# Reshaping a minibinder against a YjgF-like protein

The target was a YjgF-like protein. Its site comprised an exposed strand, the loop following it and parts of nearby helices. All structures and binding effects described here were computed, and none was measured.

Target sequence: MQHFARTPSAIPSLLRTLMTHKDLTPVFPAGAKPLAPYTPGIKAGGFLFVSGQLGIVDGKLVEGVEEQTRVALENLKTVVEAGGSSIDKICKITVFLNDINDFAKMNGVYGKFFDNHKPARSAFQVGKLPLDGLVEIEAIVLA

Starting minibinder, 63 residues: EEIKLEYDKSRRRGYIKRDGEPLVIFGKVTKKEFVEDVLDLLENYPQYEDIAPEIRRELREYF

This is the structural model for those sequences.
Amino acid sequence: MQHFARTPSAIPSLLRTLMTHKDLTPVFPAGAKPLAPYTPGIKAGGFLFVSGQLGIVDGKLVEGVEEQTRVALENLKTVVEAGGSSIDKICKITVFLNDINDFAKMNGVYGKFFDNHKPARSAFQVGKLPLDGLVEIEAIVLA
Amino acid sequence: EEIKLEYDKSRRRGYIKRDGEPLVIFGKVTKKEFVEDVLDLLENYPQYEDIAPEIRRELREYF
Repeated sequence: MQHFARTPSAIPSLLRTLMTHKDLTPVFPAGAKPLAPYTPGIKAGGFLFVSGQLGIVDGKLVEGVEEQTRVALENLKTVVEAGGSSIDKICKITVFLNDINDFAKMNGVYGKFFDNHKPARSAFQVGKLPLDGLVEIEAIVLA
Repeated sequence: EEIKLEYDKSRRRGYIKRDGEPLVIFGKVTKKEFVEDVLDLLENYPQYEDIAPEIRRELREYF
């Protein structure tokens, strides 16, 4: 949708002059280029909330659910470290799968990545992921 | 309110700070990447419009 015609000059002007709430600190990894209007990470209340990561390198999905899982986890690690935290401080992971039949392939890569500290986790199938991704991973982290 | 840009080379982190407190964090960046990513922030996140002149001044003077 290229247009939304509601009173844009009044509302966007006021909203655009408001800074992010002072208790929320955005976190950006190097060269972050969001696919949609969102922030890679937000620090608040002793936590870092990490946006869902896809298996993307240089704006393009890598091939296959195993490689997409590996890259999504590395992209997530990059945001965690940008926020001054580490993967051993991840509280909760949510894994979104395009196809639940990929669970074992995802889980094999996941288990190598979290070979020591194992966060709380949910994993389930969704209807569709952005860019026709096979996996997306988000996190909540102590920060 | 005082807006400052700071770059911590040892941690590879950049900051936009307000009155000494982190307002936005950029890491793991080189100094050059920090400058580029601050400019990208200003182009893509209109909520920083009110402090953009101060951010651009900091870039000109110290980076």

The binder's third strand paired with the target's strand, making backbone hydrogen bonds to target Pro26 and Phe28, while its first helix lay against the loop. Each mutant was made from the best design so far, the working design, and compared with it.

## 1. E49D

Binder Glu49 sat in a loop with no steady target contact. Shortening it to aspartate left the predicted hold on the target as it was. Asp49 kept the charge and likewise found no partner, so the starting sequence remained the working design.

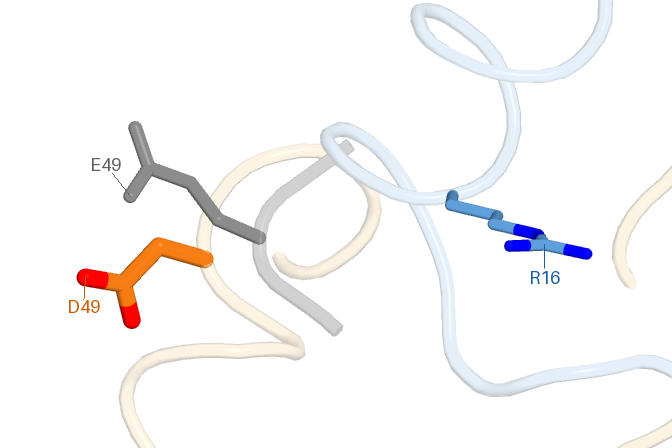
E49D with target Arg16, showing the old side chain in gray, the new one in orange and the target in blue. Only one of the repeated predictions is pictured each time, with dashes for its possible hydrogen bonds; only those that persist from model to model count as bonds in the text.

## 2. Y48F

This replacement removed the hydroxyl from binder Tyr48, a loop residue that grazed target Pro26. Predicted engagement waned, and the mutant was dropped. It could not be placed reliably on the target, and the faint original contact did not explain the loss.

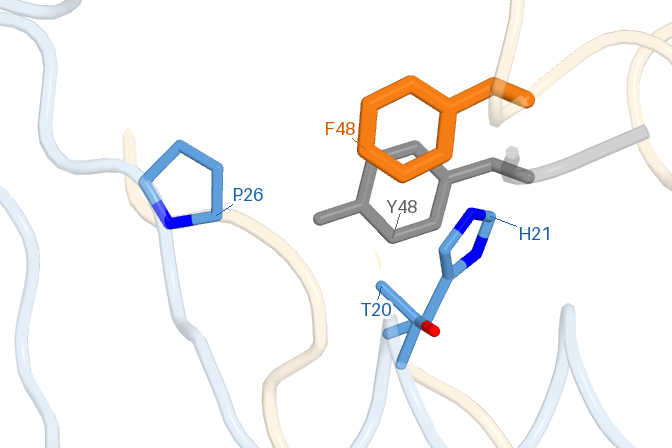
Y48F with target Thr20, His21 and Pro26.

## 3. P22S

Pro22, in the binder's third strand, brushed target Thr25. The serine mutant was predicted to bind about as strongly as the working design and was not kept. Ser22 made the same light contact, though binder Ile25 lost its packing against target Val27. Proline's rigidity seemed dispensable here.

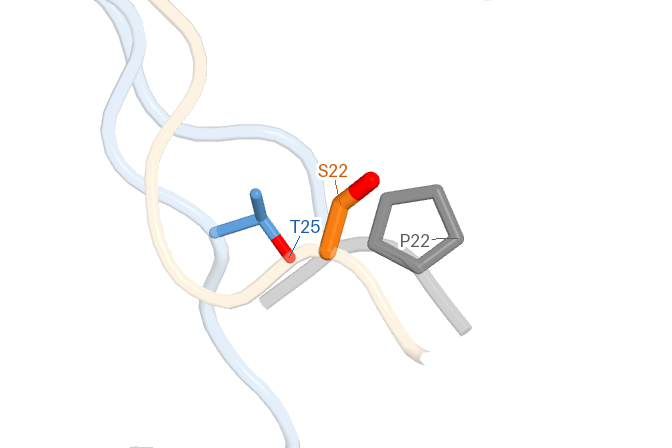
P22S with target Thr25.

## 4. G27V and E49L

Binder Gly27, in the third strand, shared a backbone hydrogen bond with target Phe28, while binder Glu49 had no steady partner. Together the replacements left the modelled hold far looser, and both were discarded. No dependable binding arrangement emerged. A branched valine may have crowded the paired strands, although its effect was not separated from the leucine's.

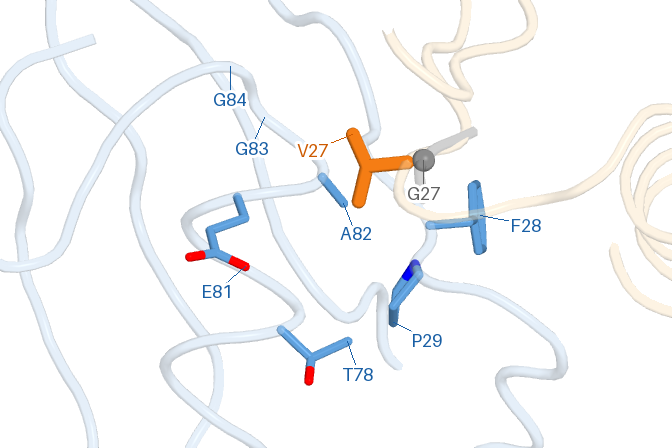
G27V laid onto the earlier design's pose, with target Phe28, Pro29, Glu81 and Ala82.

## 5. Y45F

Binder loop residue Tyr45 rested against target Phe28 and hydrogen-bonded to the backbone of target Tyr38. With phenylalanine there, computed engagement weakened, so tyrosine stayed. The mutant's position on the target was uncertain. Since phenylalanine keeps the ring but lacks the hydroxyl, losing that hydrogen bond was a plausible cause.

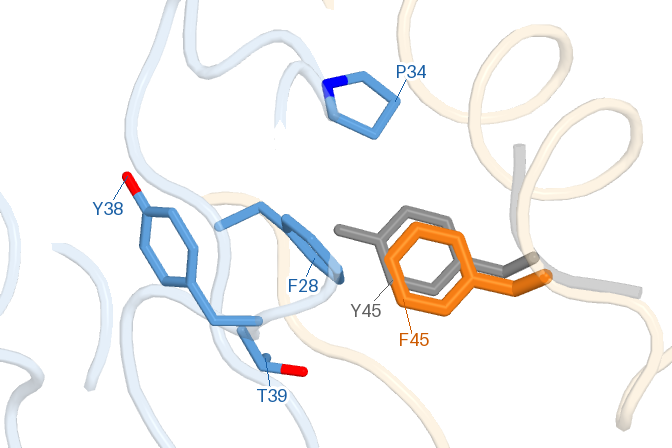
Y45F with target Phe28, Pro34, Tyr38 and Thr39.

## 6. E36R

Glu36, on the binder's first helix, made no lasting contact with the target. The charge-reversed mutant was predicted to bind more strongly and became the working design. Arg36 just reached target Ala30 and Gly31. Its long, positive side chain may have suited the loop's backbone carbonyls, though such light contacts offered only a partial explanation.

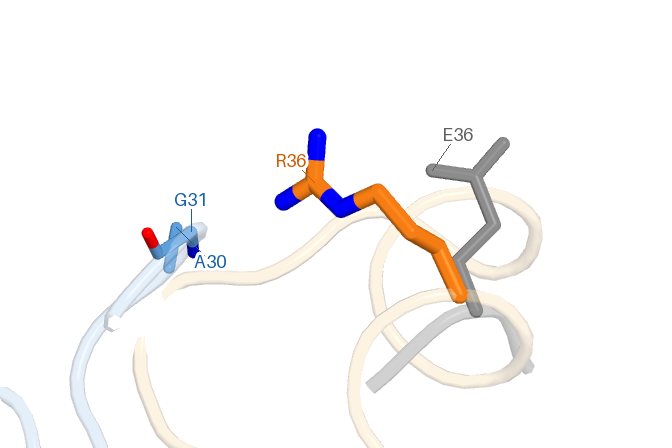
E36R with target Ala30 and Gly31.

## 7. N44F

Farther along that helix, binder Asn44 also lacked a steady partner. Phenylalanine tightened the predicted hold and was carried forward with Arg36. The new ring lay against target Pro34 and Leu35, probably burying a nonpolar patch that the small, polar asparagine had left uncovered.

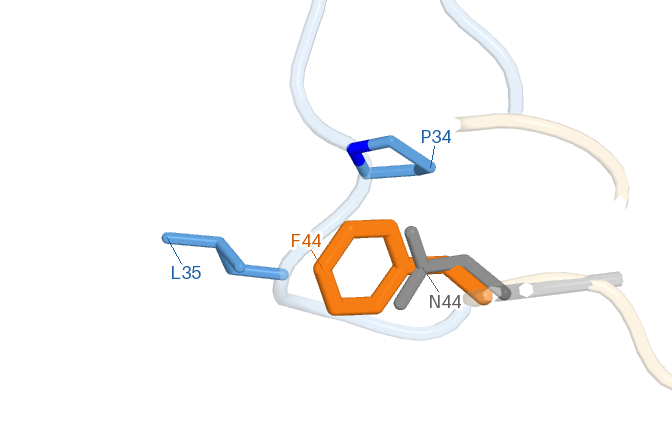
N44F with target Pro34 and Leu35.

## 8. D50E

Binder Asp50, in a loop, skimmed target Leu14 and Thr17. When it was lengthened to glutamate, modelled engagement persisted essentially unchanged, and aspartate was retained. Glu50 skimmed target Leu15 and Arg16 instead, apparently trading one marginal set of contacts for another.

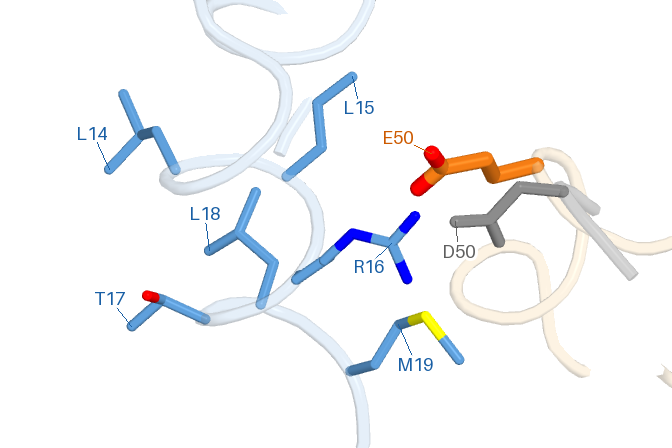
D50E with the target stretch from Leu14 to Met19.

## 9. G27Q and L41Y

Both binder residues met target Phe28, Gly27 through its backbone and Leu41 by packing from the first helix. The double mutant was predicted to bind far less strongly and was set aside. It yielded no trustworthy complex. Either larger side chain could have crowded this region; glycine had now been replaced in two poor mutants, but never alone.

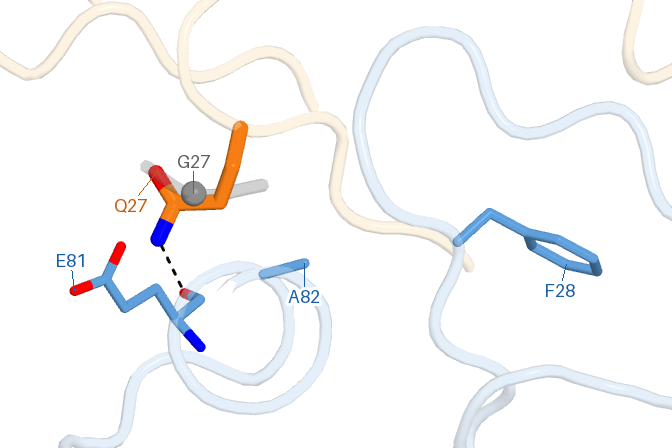
G27Q with target Phe28, Glu81 and Ala82.

## 10. P22I, I25M, E33Y and D37E

In the binder's strand, Pro22 brushed target Thr25, while Ile25 packed against target Thr25 and Val27 and paired with the backbone of target Pro26 and Phe28. In its first helix, Glu33 grazed target Ala30, and Asp37 hydrogen-bonded to the backbone of target Gly31.

The four replacements left the computed hold far looser, and none was kept. The mutant could not be positioned with confidence. Disturbing binder Ile25 or Asp37 seemed the likeliest cause, given their firmer contacts.

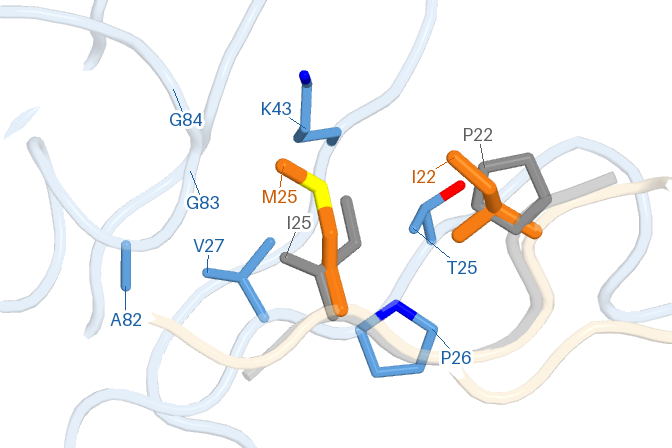
I25M and P22I with target Thr25, Pro26, Val27 and Lys43.

## 11. K28L and R36M

Binder loop residue Lys28 lay against target Glu81, and binder Arg36 lightly touched target Ala30 and Gly31. Predicted engagement fell sharply, leaving the working design in place. Leu28 packed against target Glu81 and Ala82, whereas Met36 made no steady contact. Removing two positive charges, one beside a target carboxylate, may have cost more than the packing returned.

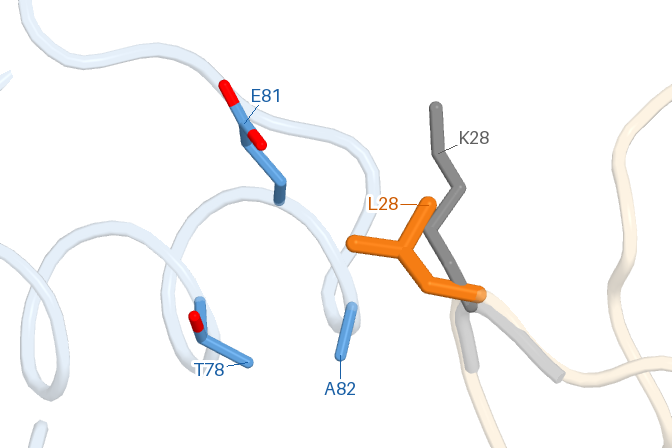
K28L with target Thr78, Glu81 and Ala82.

## 12. L23Q and D37E

Binder Leu23, in the third strand, grazed target Thr25 and Pro26, and binder Asp37 bonded to the backbone of target Gly31. This mutant was predicted to bind far more weakly and was rejected. Yet Glu37 kept the hydrogen bond, and Gln23 lightly touched target Lys22, Leu24, Thr25 and Pro26. The contacts did not explain so large a loss.

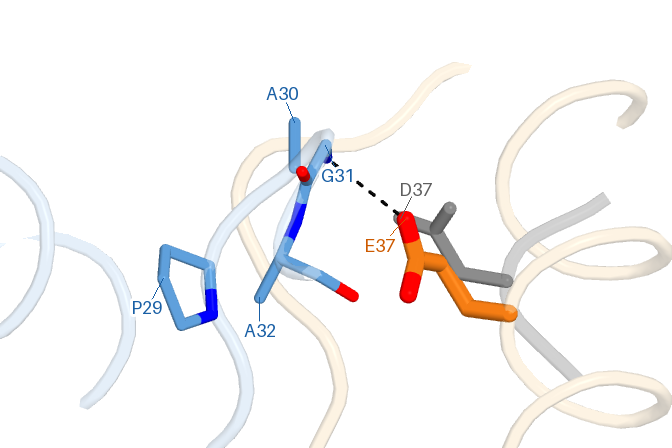
D37E with target Pro29, Ala30, Gly31 and Ala32.

## 13. I25F

Binder Ile25 sat within the strand pairing, its side chain against target Thr25 and Val27. Phenylalanine alone made the predicted hold far looser and was not adopted. No reliable placement was found. The rigid ring was probably too bulky to fit while the backbones stayed paired.

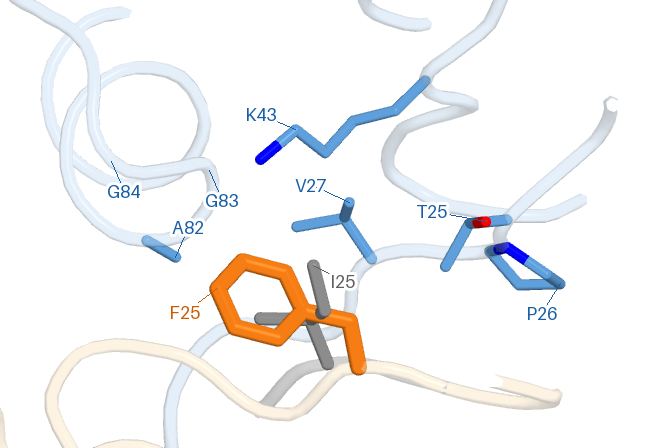
I25F with target Thr25, Val27, Lys43 and Ala82.

## 14. R36E

This replacement restored the original glutamate where binder Arg36 brushed target Ala30 and Gly31. Modelled engagement waned, so arginine stayed. Glu36 had no steady contact, and binder Val24 lost its packing against target Pro26. The preference for arginine over glutamate thus held with binder Phe44 present.

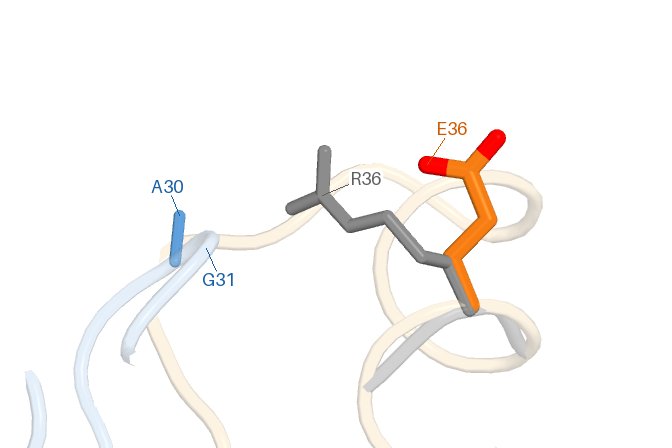
R36E with target Ala30 and Gly31.

## 15. R13F and I25Q

Arg13, on the binder's second strand, skimmed target Glu81, Ala82 and Gly84; binder Ile25 still rested against target Thr25 and Val27. The double mutant was predicted to bind more strongly and became the working design.

Phe13 packed against target Ala82 and Gly84. Gln25 gave up isoleucine's packing but preserved the backbone pairing, adding hydrogen bonds to target Lys43 and the backbone of target Ala82. A flexible amide could plausibly satisfy polar groups that phenylalanine or methionine at this position could not, although neither R13F nor I25Q was tested alone.

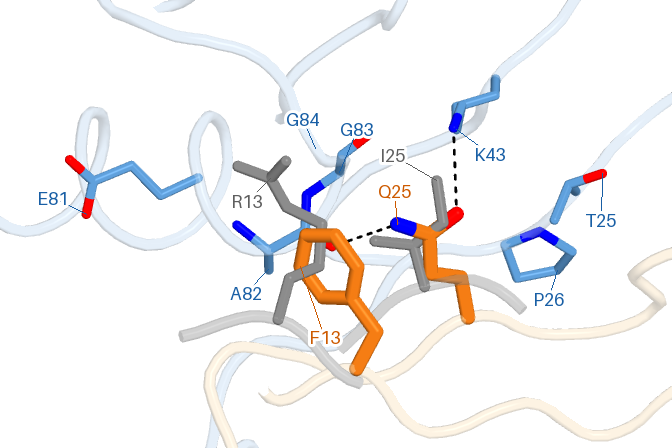
I25Q and R13F with target Lys43, Ala82, Gly83 and Gly84.

## 16. E1Y and Y62Q

Neither Glu1, at the binder's amino terminus, nor Tyr62, in its second helix, touched the target consistently. Replacing both left the expected hold much as it was. The new residues also made no steady contact, and neither was carried forward.

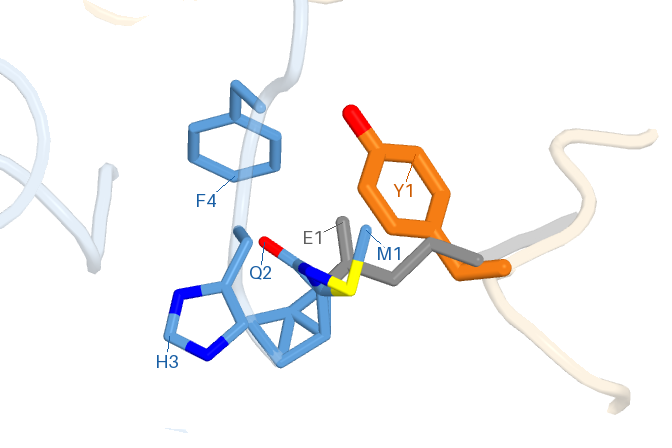
E1Y with target Met1 through Phe4, the old binder laid onto the new pose.

## 17. L23V and E54Y

Binder Leu23 lightly touched target Leu24, Thr25 and Pro26, while Glu54, in the binder's second helix, had no steady partner. Predicted engagement stayed about the same, and the working design stood. Tyr54 found no partner either, but Val23 packed against target Met19. Binder Asp50 also gained contact with target Leu18, and binder Ile51 with target Leu15 and Met19. Extra packing in this region apparently brought little net benefit.

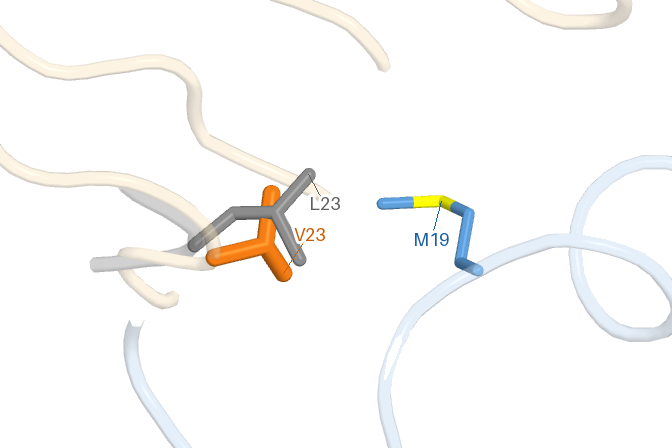
L23V with target Met19.

## 18. K4T, V24I, K28G and Y48I

Lys4, in the binder's first strand, had no steady contact, and Val24, in its third, packed against target Pro26 and Phe28. In the binder's loops, Lys28 now only grazed target Ala30, Glu81 and Ala82, and Tyr48 brushed target Thr20 and Pro26. The mutant was predicted to bind more strongly, and all four replacements were kept.

The binder shifted on the target. Ile24 retained valine's partners, Gly28 grazed target Ala30, and Thr4 and Ile48 made no steady contact. Binder Gly27 gained a backbone hydrogen bond to target Ala30, while binder Leu41 and Phe44 picked up packing against target Pro34 and Leu35, respectively. In exchange, binder Phe13 lost its packing against target Ala82, and binder Tyr45 its bond to target Tyr38. Longer strand pairing and a closer fit to the loop may explain the gain, which could not be assigned to any one replacement.

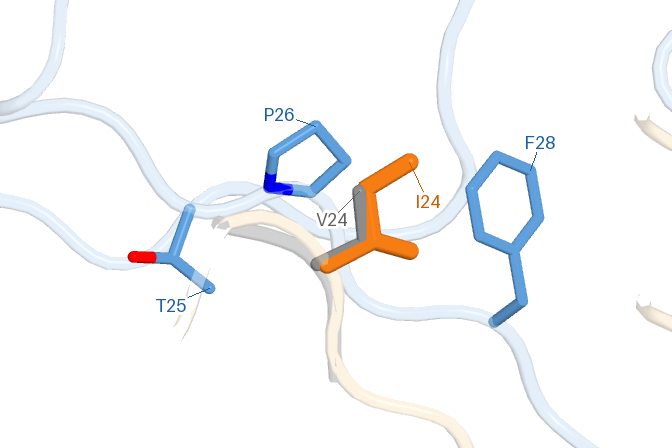
V24I with target Thr25, Pro26 and Phe28.

## The final design and what the target wants

Mutant 18 was the best design overall, with a confidently modelled interface and far better predicted binding than the start. It carried K4T, R13F, V24I, I25Q, K28G, E36R, N44F and Y48I.

Final sequence: EEITLEYDKSRRFGYIKRDGEPLIQFGGVTKKEFVRDVLDLLEFYPQIEDIAPEIRRELREYF

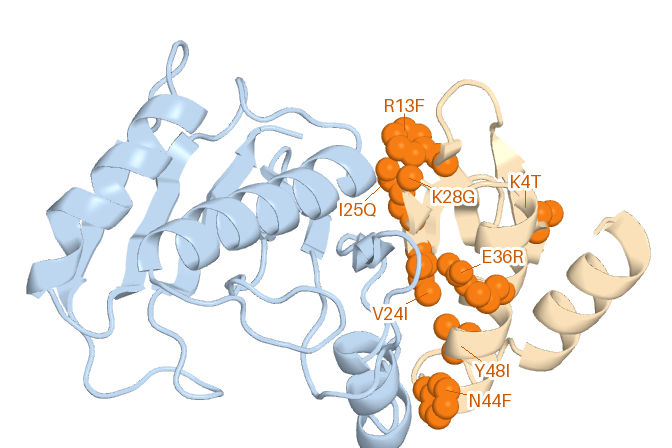
The final complex, with the target pale blue, the binder pale orange and side chains that differ from the start as orange spheres.

The predictions favored a binder strand paired with target Pro26, Phe28 and Ala30 through the backbone of binder positions 25 and 27. Around it, they favored nonpolar or aromatic side chains: binder Ile24, Phe26, Leu41 and Tyr45 against target Phe28, and binder Phe44 over target Pro34 and Leu35. Glutamine at binder position 25, reaching target Lys43 and the backbone of target Ala82 and Gly83, was favored together with binder Phe13. Along the target loop, binder Asp37 supplied a hydrogen bond, and arginine was preferred to glutamate at binder position 36.

The predictions argued against phenylalanine at binder position 25 and, in the starting design, at 45 or 48, although the final design needed neither Tyr48 nor the bond from Tyr45 to the target. With less certainty, because these replacements always came with others, they also argued against enlarging binder Gly27 or lengthening binder Asp37.